Researcher: The target is a putative pre-16S rRNA nuclease from Peptostreptococcaceae, with this sequence: MMEKRILALDVGDRRIGMAMSDLLGWTPQPLYTIHRTKDEEDLGKIVEVIKQYDIGTIVCGLPKNMDGTVGFQGEKTMQFVEQLQQLIPPEIKVVFQDERLSTKSAKQVMHTSGVKKKNKKNMIDTIAAVFILETYLMKK

The starting minibinder is: PTLLERLEANYRRVRREFARVLRRAKEVFDGDAPPEEEDAVYDELLPIFREFLRAALAVRRERQ

Predicted structure:
């Protein structure tokens, strides 16, 4: 196989959802969710995934305002990905995918049943990363 | 319409519905919604996610 895998990122304030293409580039597969701490630590985990799975392309969701402009969340996403680009080989392609479907900041419910709800939140994040990846693959 | 045209139309329909449910699921789980609303939207999300993946695969197989 000459083509490398594609990694999709759904970068949020508290979590980063990840999904990865299979070796044939046909089917996106959920990978897991990074629970954010510091940018440096978050980036390190992504770099390890890139090395472990031999990633050749990174597709990152880019939240935009409904008028198509890049808002505060989109700027934070771009800044994070710029830091990632400095840590990875330059031959790895980085692509932003328009994500006008998600513009709201996360809120936390402190009193909920934590374990079951946390697992569902993690799954939703990985499903969002799969959506990003599938959108990219359908265009390719 | 060709088979491919029918599959692509179905994919676009399913993708739109999946995106709507996914957006609502993110809003519900990030907000203060009651647990029954969280469970309901999550139970709605999983089947449409599977349908989305099947629709995408069908288009890719036909394009091959």
């Amino acid at each position: 196989m000459m083509e490398k895998r594609i990694l999709a990122l759904d970068v949020g304030d508290r979590r980063i959802g990840m999904a990865m293409s299979d070796l044939l580039g046909w089917t996106p597969q959920p990978l897991y969710t990074i629970h954010r701490t510091k940018d440096e630590e978050d980036l390190g985990k992504i770099v390890e995934v890139i090395k472990q799975y031999d990633i050749g392309t990174i597709v990152c969701g880019l939240p935009k305002n409904m008028d198509g402009t890049v808002g505060f969340q989109g700027e934070k996403t771009m800044q994070f990905v710029e830091q990632l680009q400095q840590l990875i080989p330059p031959e790895i392609k980085v692509v932003f995918q328009d994500e006008r479907l998600s513009t709201k900041s996360a809120k936390q419910v402190m009193h909920t049943s934590g374990v079951k709800k946390k697992n569902k939140k993690n799954m939703i994040d990985t499903i969002a990363a799969v959506f990003i990846l599938e959108t990219y693959l359908m265009k390719k | 319409p060709t088979l491919l045209e029918r599959l692509e139309a179905n994919y676009r329909r399913v993708r739109r519905e999946f995106a709507r449910v996914l957006r609502r699921a993110k809003e519900v789980f990030d907000g203060d919604a009651p647990p029954e609303e969280e469970d309901a939207v999550y139970d709605e999300l999983l089947p449409i996610f599977r349908e989305f993946l099947r629709a995408a695969l069908a288009v890719r197989r036909e394009r091959q």

Modeller: All the structures and outcomes here are model-based predictions, untested by experiment.

Researcher: Do p.Arg15Met and p.Phe52His make it a weaker binder?

Modeller: Yes, it is predicted to be weaker, so the starting design stays. Both sit beside the target's Phe131: binder Arg15 also hydrogen-bonds to target Thr135, and binder Phe52 lies against target Glu134. Methionine cannot replicate that bond and histidine offers less nonpolar surface, but the variant has no reliable placement to show which matters.

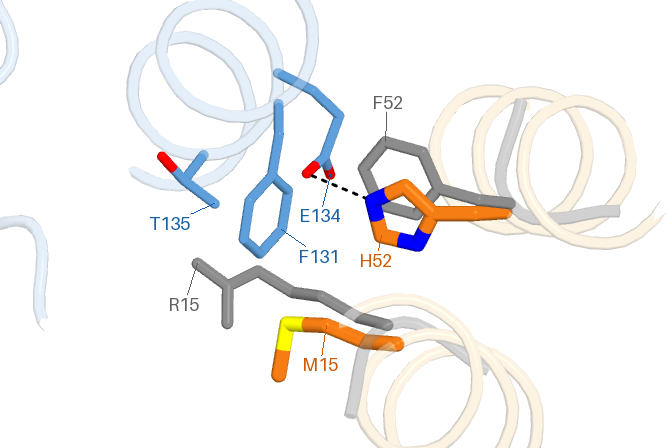
p.Arg15Met and p.Phe52His near target Phe131, Glu134 and Thr135, with old side chains gray, new ones orange and target residues blue. Dashes in these pictures mark polar contacts in a single prediction; the text goes by what most predictions agree on, which may be fewer bonds.

Researcher: Could p.Asp30Glu and p.Asp32Glu boost affinity?

Modeller: No, predicted binding stays about level, and neither is kept. Binder Glu30 preserves the salt bridge to the target's own Arg15, while Glu32, in the binder's loop, turns a glancing touch on target Val109 into fuller contact. Both retain their charge, and the extra reach apparently adds little.

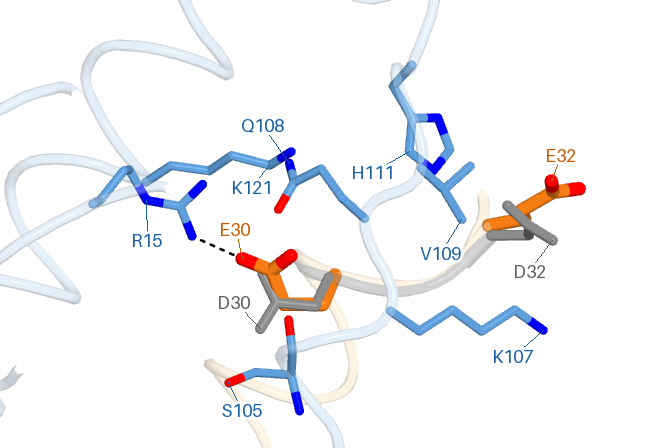
p.Asp30Glu and p.Asp32Glu near target Arg15, Val109 and Lys121.

Researcher: What happens to binding in the p.Leu22Met, p.Gln64Val variant?

Modeller: It likely goes down, so both are dropped. Leu22, in the binder's first helix, nestles against target Ala128 and Phe131, and the binder's terminal Gln64 rests on target Trp26. Flexible methionine or short valine might fit less snugly, though the modelled complex is too uncertain to tell.

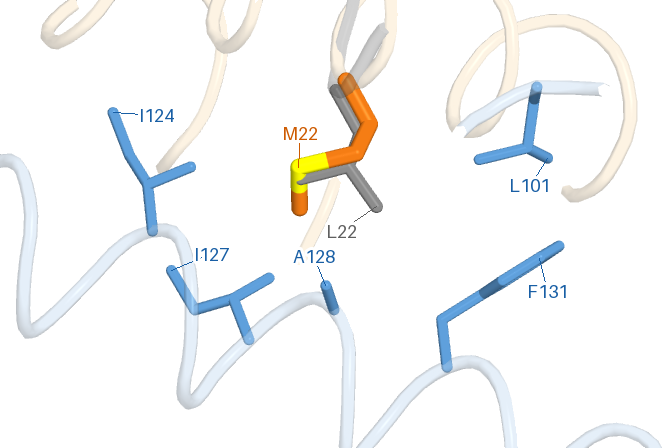
p.Leu22Met near target Ala128 and Phe131.

Researcher: Do p.Arg15Glu and p.Phe49Met weaken binding?

Modeller: Yes, in the prediction, and the starting design remains. The first mutation reverses the charge beside target Phe131 and Thr135; the second removes a ring from target Ile127 and Val130. No dependable binding mode emerges, and either loss could be responsible.

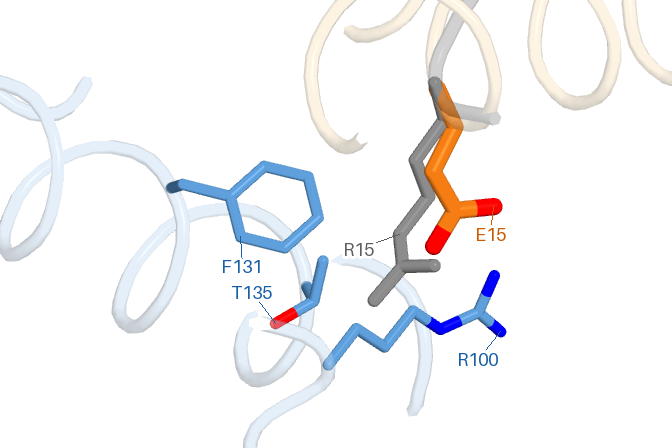
p.Arg15Glu near target Phe131 and Thr135.

Researcher: Could p.Phe29Ala with p.Tyr42Phe raise affinity?

Modeller: Yes, they likely raise it, making this the best design so far. Binder Phe29 lies among target Lys117, Lys120, Lys121 and Ile124. Alanine retains only the last two, and its backbone hydrogen bond moves from target Lys121 to Arg15. Binder Phe42 keeps tyrosine's contacts with target Lys120, Met123 and Ile124. Binder Ala25 now reaches target Ile124, although binder Glu38 loses its salt bridge to target Lys117. Less bulk may let the helix settle closer, but the mutations' effects cannot be separated.

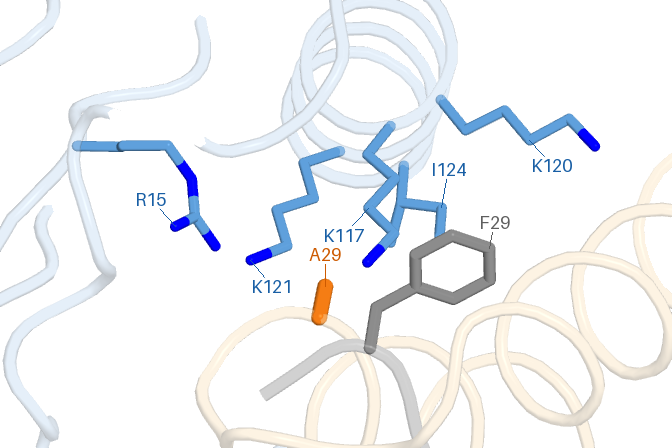
p.Phe29Ala near target Arg15, Lys117, Lys121 and Ile124.

Researcher: What happens with p.Asp32Arg and p.Leu45Trp?

Modeller: Predicted binding falls sharply, and both are discarded. Binder Asp32 has no lasting partner, while binder Leu45 touches target Ile127. Tryptophan may crowd that spot, and arginine brings positive charge toward a lysine-rich surface. Without a credible model of the complex, these remain guesses.

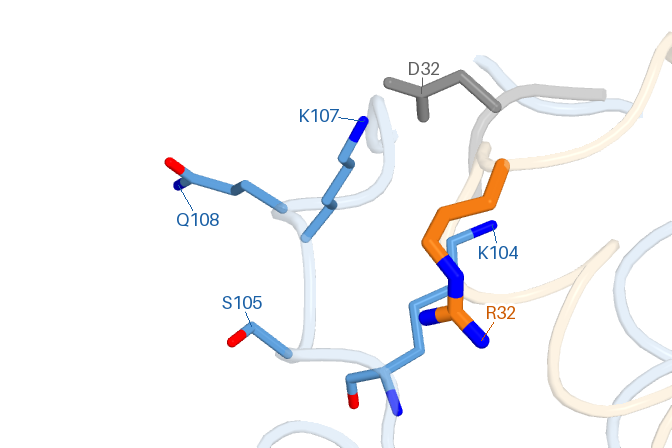
p.Asp32Arg, overlaid on the earlier design's pose, near target Lys104 and Lys107.

Researcher: Do p.Ala29Phe and p.Leu45Met make a weaker binder?

Modeller: Yes, a weaker one is predicted, so neither stays. The restored ring regains target Lys117 and Lys120, but the binder shifts. Its residue 45 slides from target Ile127 to Ile124, its Ala25 leaves target Ile124, and its Lys26 loses a salt bridge to target Asp125. This fits a preference for a small residue 29, though methionine may contribute.

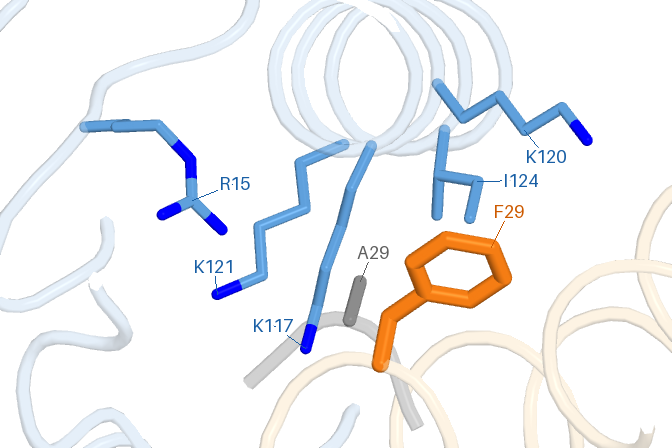
p.Ala29Phe near target Lys117, Lys120, Lys121 and Ile124.

Researcher: Could p.Gly31Ser and p.Phe49Tyr strengthen binding?

Modeller: Yes, they likely do, and both are carried forward. Ser31, in the binder's loop, only brushes target Lys121, and binder Tyr49 covers target Ile127 and Val130 just as phenylalanine does. Serine may stiffen the loop, but the contacts do not explain the gain.

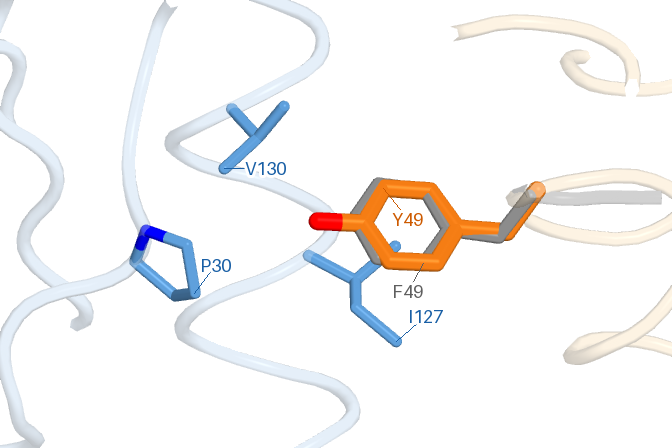
p.Phe49Tyr near target Pro30, Ile127 and Val130.

Researcher: What happens to binding with p.Lys26Glu and p.Ala29Leu?

Modeller: It likely drops steeply, and the pair is rejected. Binder Lys26 forms salt bridges with target Asp10 and Asp125, which glutamate could repel. Leucine puts bulk back beside target Ile124. Either might disrupt the fit, but the binder's position becomes too doubtful to judge.

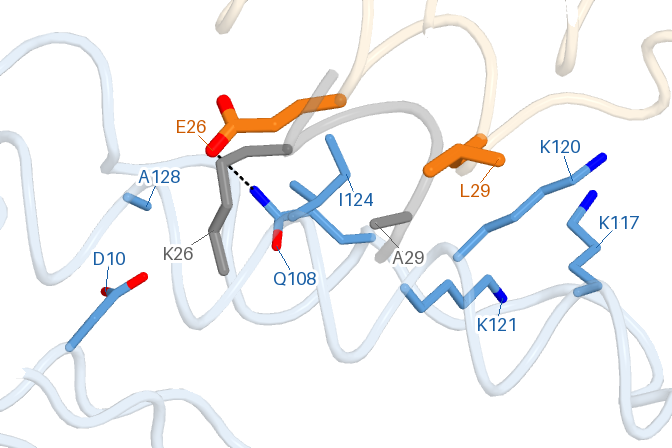
p.Lys26Glu and p.Ala29Leu near target Asp10, Lys121 and Ile124.

Researcher: Do p.Arg23Gly and p.Arg60Lys cost affinity?

Modeller: No, predicted binding is about unchanged, and neither is adopted. Glycine gives up binder Arg23's hydrogen bonds to the backbone of target Arg100 and Leu101. Binder Lys60 preserves the salt bridge to target Glu134 and the bond to target Trp26's backbone, and adds contact with target Met138. Lysine seems an adequate stand-in, and the lost bonds are either dispensable or offset.

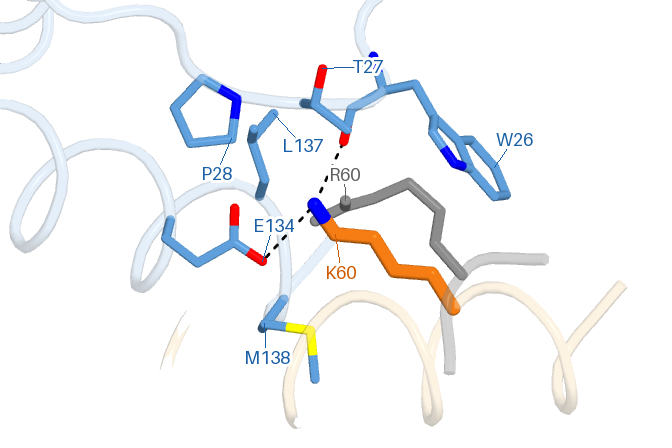
p.Arg60Lys near target Trp26, Glu134 and Met138.

Researcher: Could p.Ala19Val, p.Pro35Glu and p.Phe52Tyr boost binding?

Modeller: Yes, a boost is predicted, and all three join the best design so far. Binder Tyr52 stays against target Phe131 and Glu134, and its hydroxyl adds a hydrogen bond to that glutamate. Binder Val19 offers target Phe131 more nonpolar surface than alanine, while binder residue 35 has no stable contact before or after. The new bond is a plausible cause, but is not isolated.

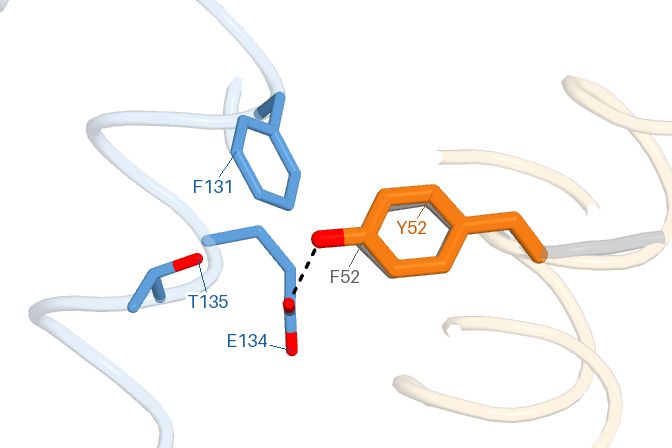
p.Phe52Tyr near target Phe131, Glu134 and Thr135.

Researcher: What happens in the p.Leu22Phe, p.Lys26Asp variant?

Modeller: Binding likely goes up, and both are retained. Binder Phe22 keeps target Leu101 and Ala128 and trades Phe131 for Ile124 and Ile127, spreading across the hydrophobic patch. Binder Asp26 pairs with target Lys121, giving up lysine's acidic partners but also its repulsion from target Arg15. Binder Arg15 gains a salt bridge to target Glu99. Since the variant with glutamate at 26 fares badly, negative charge alone is no explanation; length or the accompanying mutation may decide.

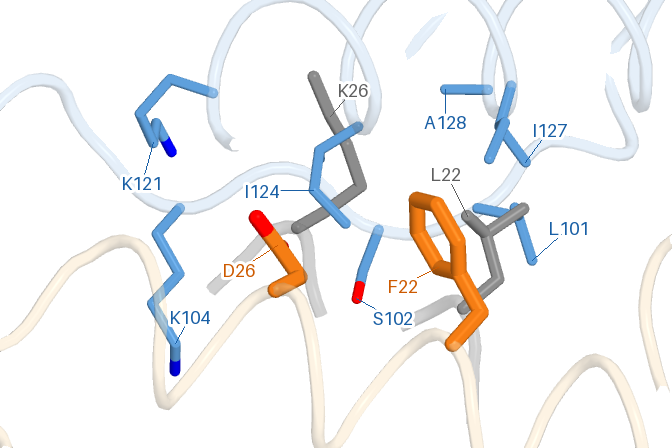
p.Leu22Phe and p.Lys26Asp near target Leu101, Lys121, Ile124 and Ile127.

Researcher: Do p.Leu46Gln, p.Ala56Val and p.Arg63Leu weaken the binder?

Modeller: Yes, it is predicted to bind far more weakly, so none is kept. Leucine forfeits binder Arg63's hydrogen bond to the backbone of target Met138. Binder Val56 touches target Met138 as well as Glu134, while binder Leu53 leaves target Pro28, perhaps because valine wedges the surfaces apart. Binder residue 46 only grazes target Met123 either way.

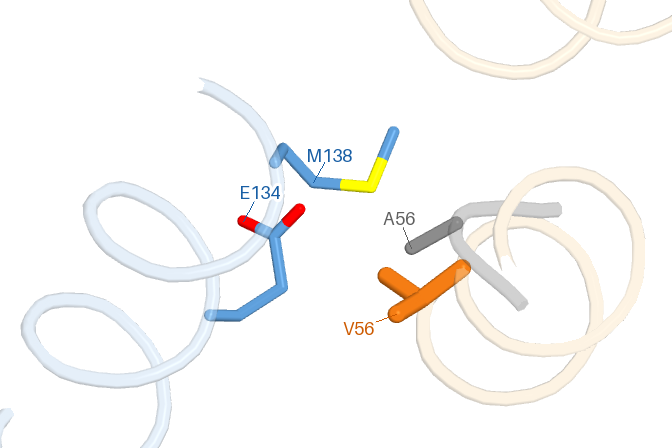
p.Ala56Val near target Glu134 and Met138.

Researcher: Could p.Asp43Gly, p.Leu53Val and p.Gln64Trp improve affinity?

Modeller: No, it likely stays level, and they are set aside. Binder residue 43 remains clear of the target. The shorter Val53 loses target Pro28 and just skims Thr27 and Val130, while binder Trp64 rests on target Trp26, as glutamine does. This edge seems tolerant, unless gains and losses cancel.

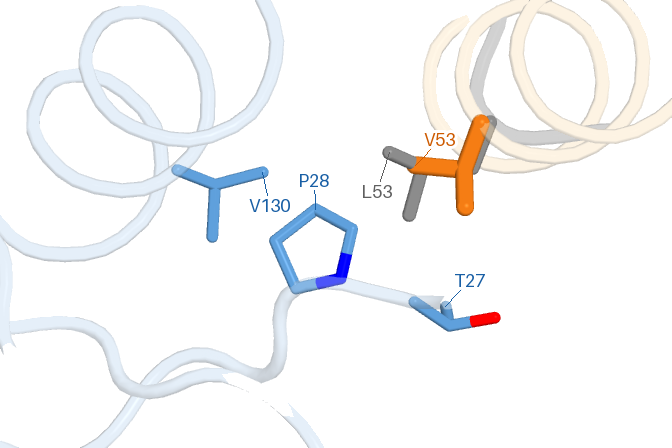
p.Leu53Val near target Thr27, Pro28 and Val130.

Researcher: What happens with p.Arg15His and p.Leu46Glu?

Modeller: Binding likely declines, so neither is taken up. Histidine still meets target Phe131 but loses arginine's salt bridge to target Glu99 and hydrogen bond to Thr135, probably for want of length and charge. Binder Tyr11 also lets go of target Glu134. Binder Glu46 loses only a faint touch on target Met123, though it could contribute.

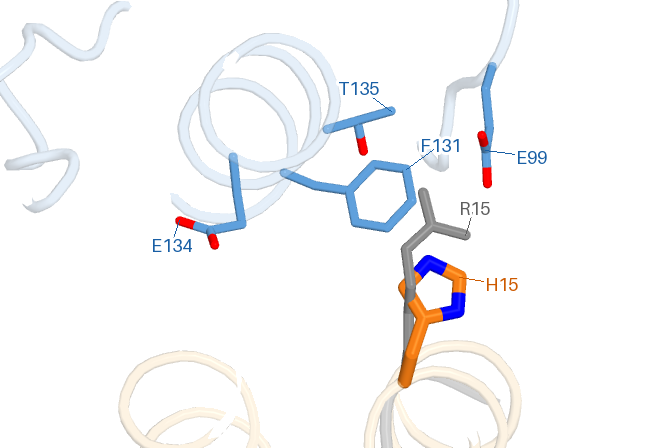
p.Arg15His near target Glu99, Phe131 and Thr135.

Researcher: Do p.Val19Leu and p.Tyr49Phe make binding weaker?

Modeller: Yes, much weaker in the prediction, and both are dropped. Binder Leu19 keeps target Phe131 but loses Leu101, and nearby binder Arg15 parts from target Glu99 and Thr135, suggesting that leucine fits poorly. Binder Phe49 still covers target Ile127 and Val130, yet its missing hydroxyl may matter, since tyrosine arrives with an earlier gain.

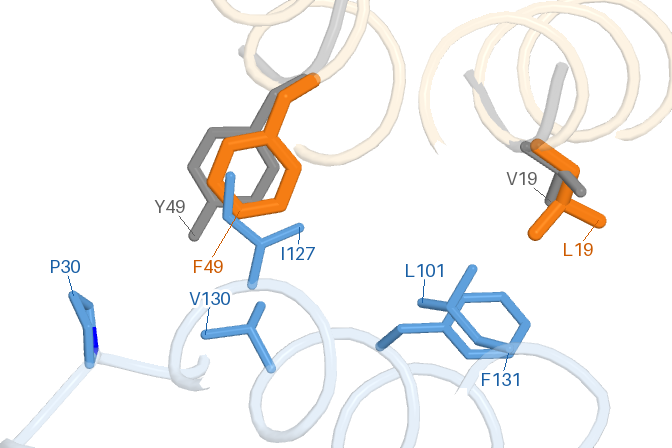
p.Val19Leu and p.Tyr49Phe near target Leu101, Ile127, Val130 and Phe131.

Researcher: Could p.Glu38Arg and p.Tyr52Arg enhance binding?

Modeller: No, they likely reduce it, and neither is kept. Binder Glu38 now bridges to target Lys117 and Lys120, and arginine loses both, as expected between like charges. Binder Arg52 stays beside target Phe131 and swaps tyrosine's hydrogen bond to Glu134 for a salt bridge, which apparently cannot offset the lost ring and acid.

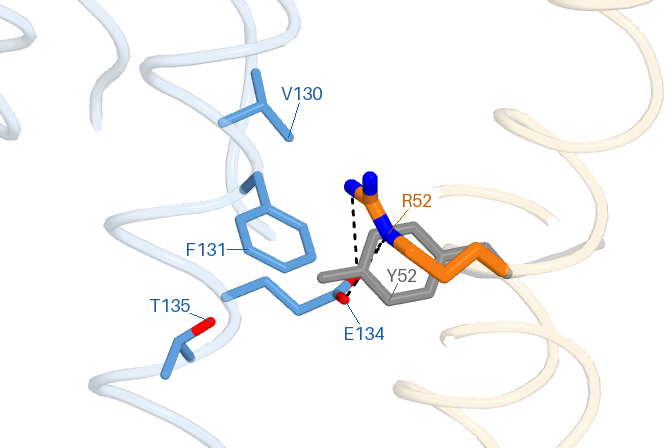
p.Tyr52Arg near target Phe131 and Glu134.

Researcher: Which design is best overall?

Modeller: The one completed by p.Leu22Phe and p.Lys26Asp, which also carries p.Ala19Val, p.Phe29Ala, p.Gly31Ser, p.Pro35Glu, p.Tyr42Phe, p.Phe49Tyr and p.Phe52Tyr. It is predicted to bind far better than the start, with a confidently modelled interface.

Its sequence is: PTLLERLEANYRRVRREFVRVFRRADEVADSDAPEEEEDAVFDELLPIYREYLRAALAVRRERQ

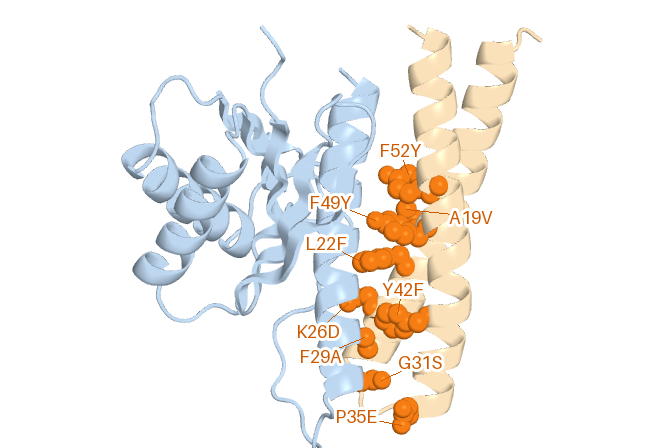
The final complex, with the target pale blue, the binder pale orange and side chains that differ from the start as orange spheres.

Researcher: What does this target want from a binder?

Modeller: The predictions favor aromatic residues at binder positions 18, 22, 42 and 49, plus valine at 19, covering target Leu101 and the hydrophobic helix face from Met123 to Phe131. Binder acids at 26, 30, 35, 38 and 39 suit target Lys116, Lys117, Lys120 and Lys121.

They also favor polar anchors: binder Arg15 for target Glu99 and Thr135, binder tyrosines 11 and 52 for target Glu134, a positive residue 60 between target Trp26 and Glu134, and binder Arg63 for target Met138's backbone.

They disfavor replacing binder Arg15 or Tyr49, positive charge facing the target's lysines, and extra bulk at binder positions 29, 45 and 56, or beyond valine at 19. Because every variant combines mutations, each single-position preference remains an inference.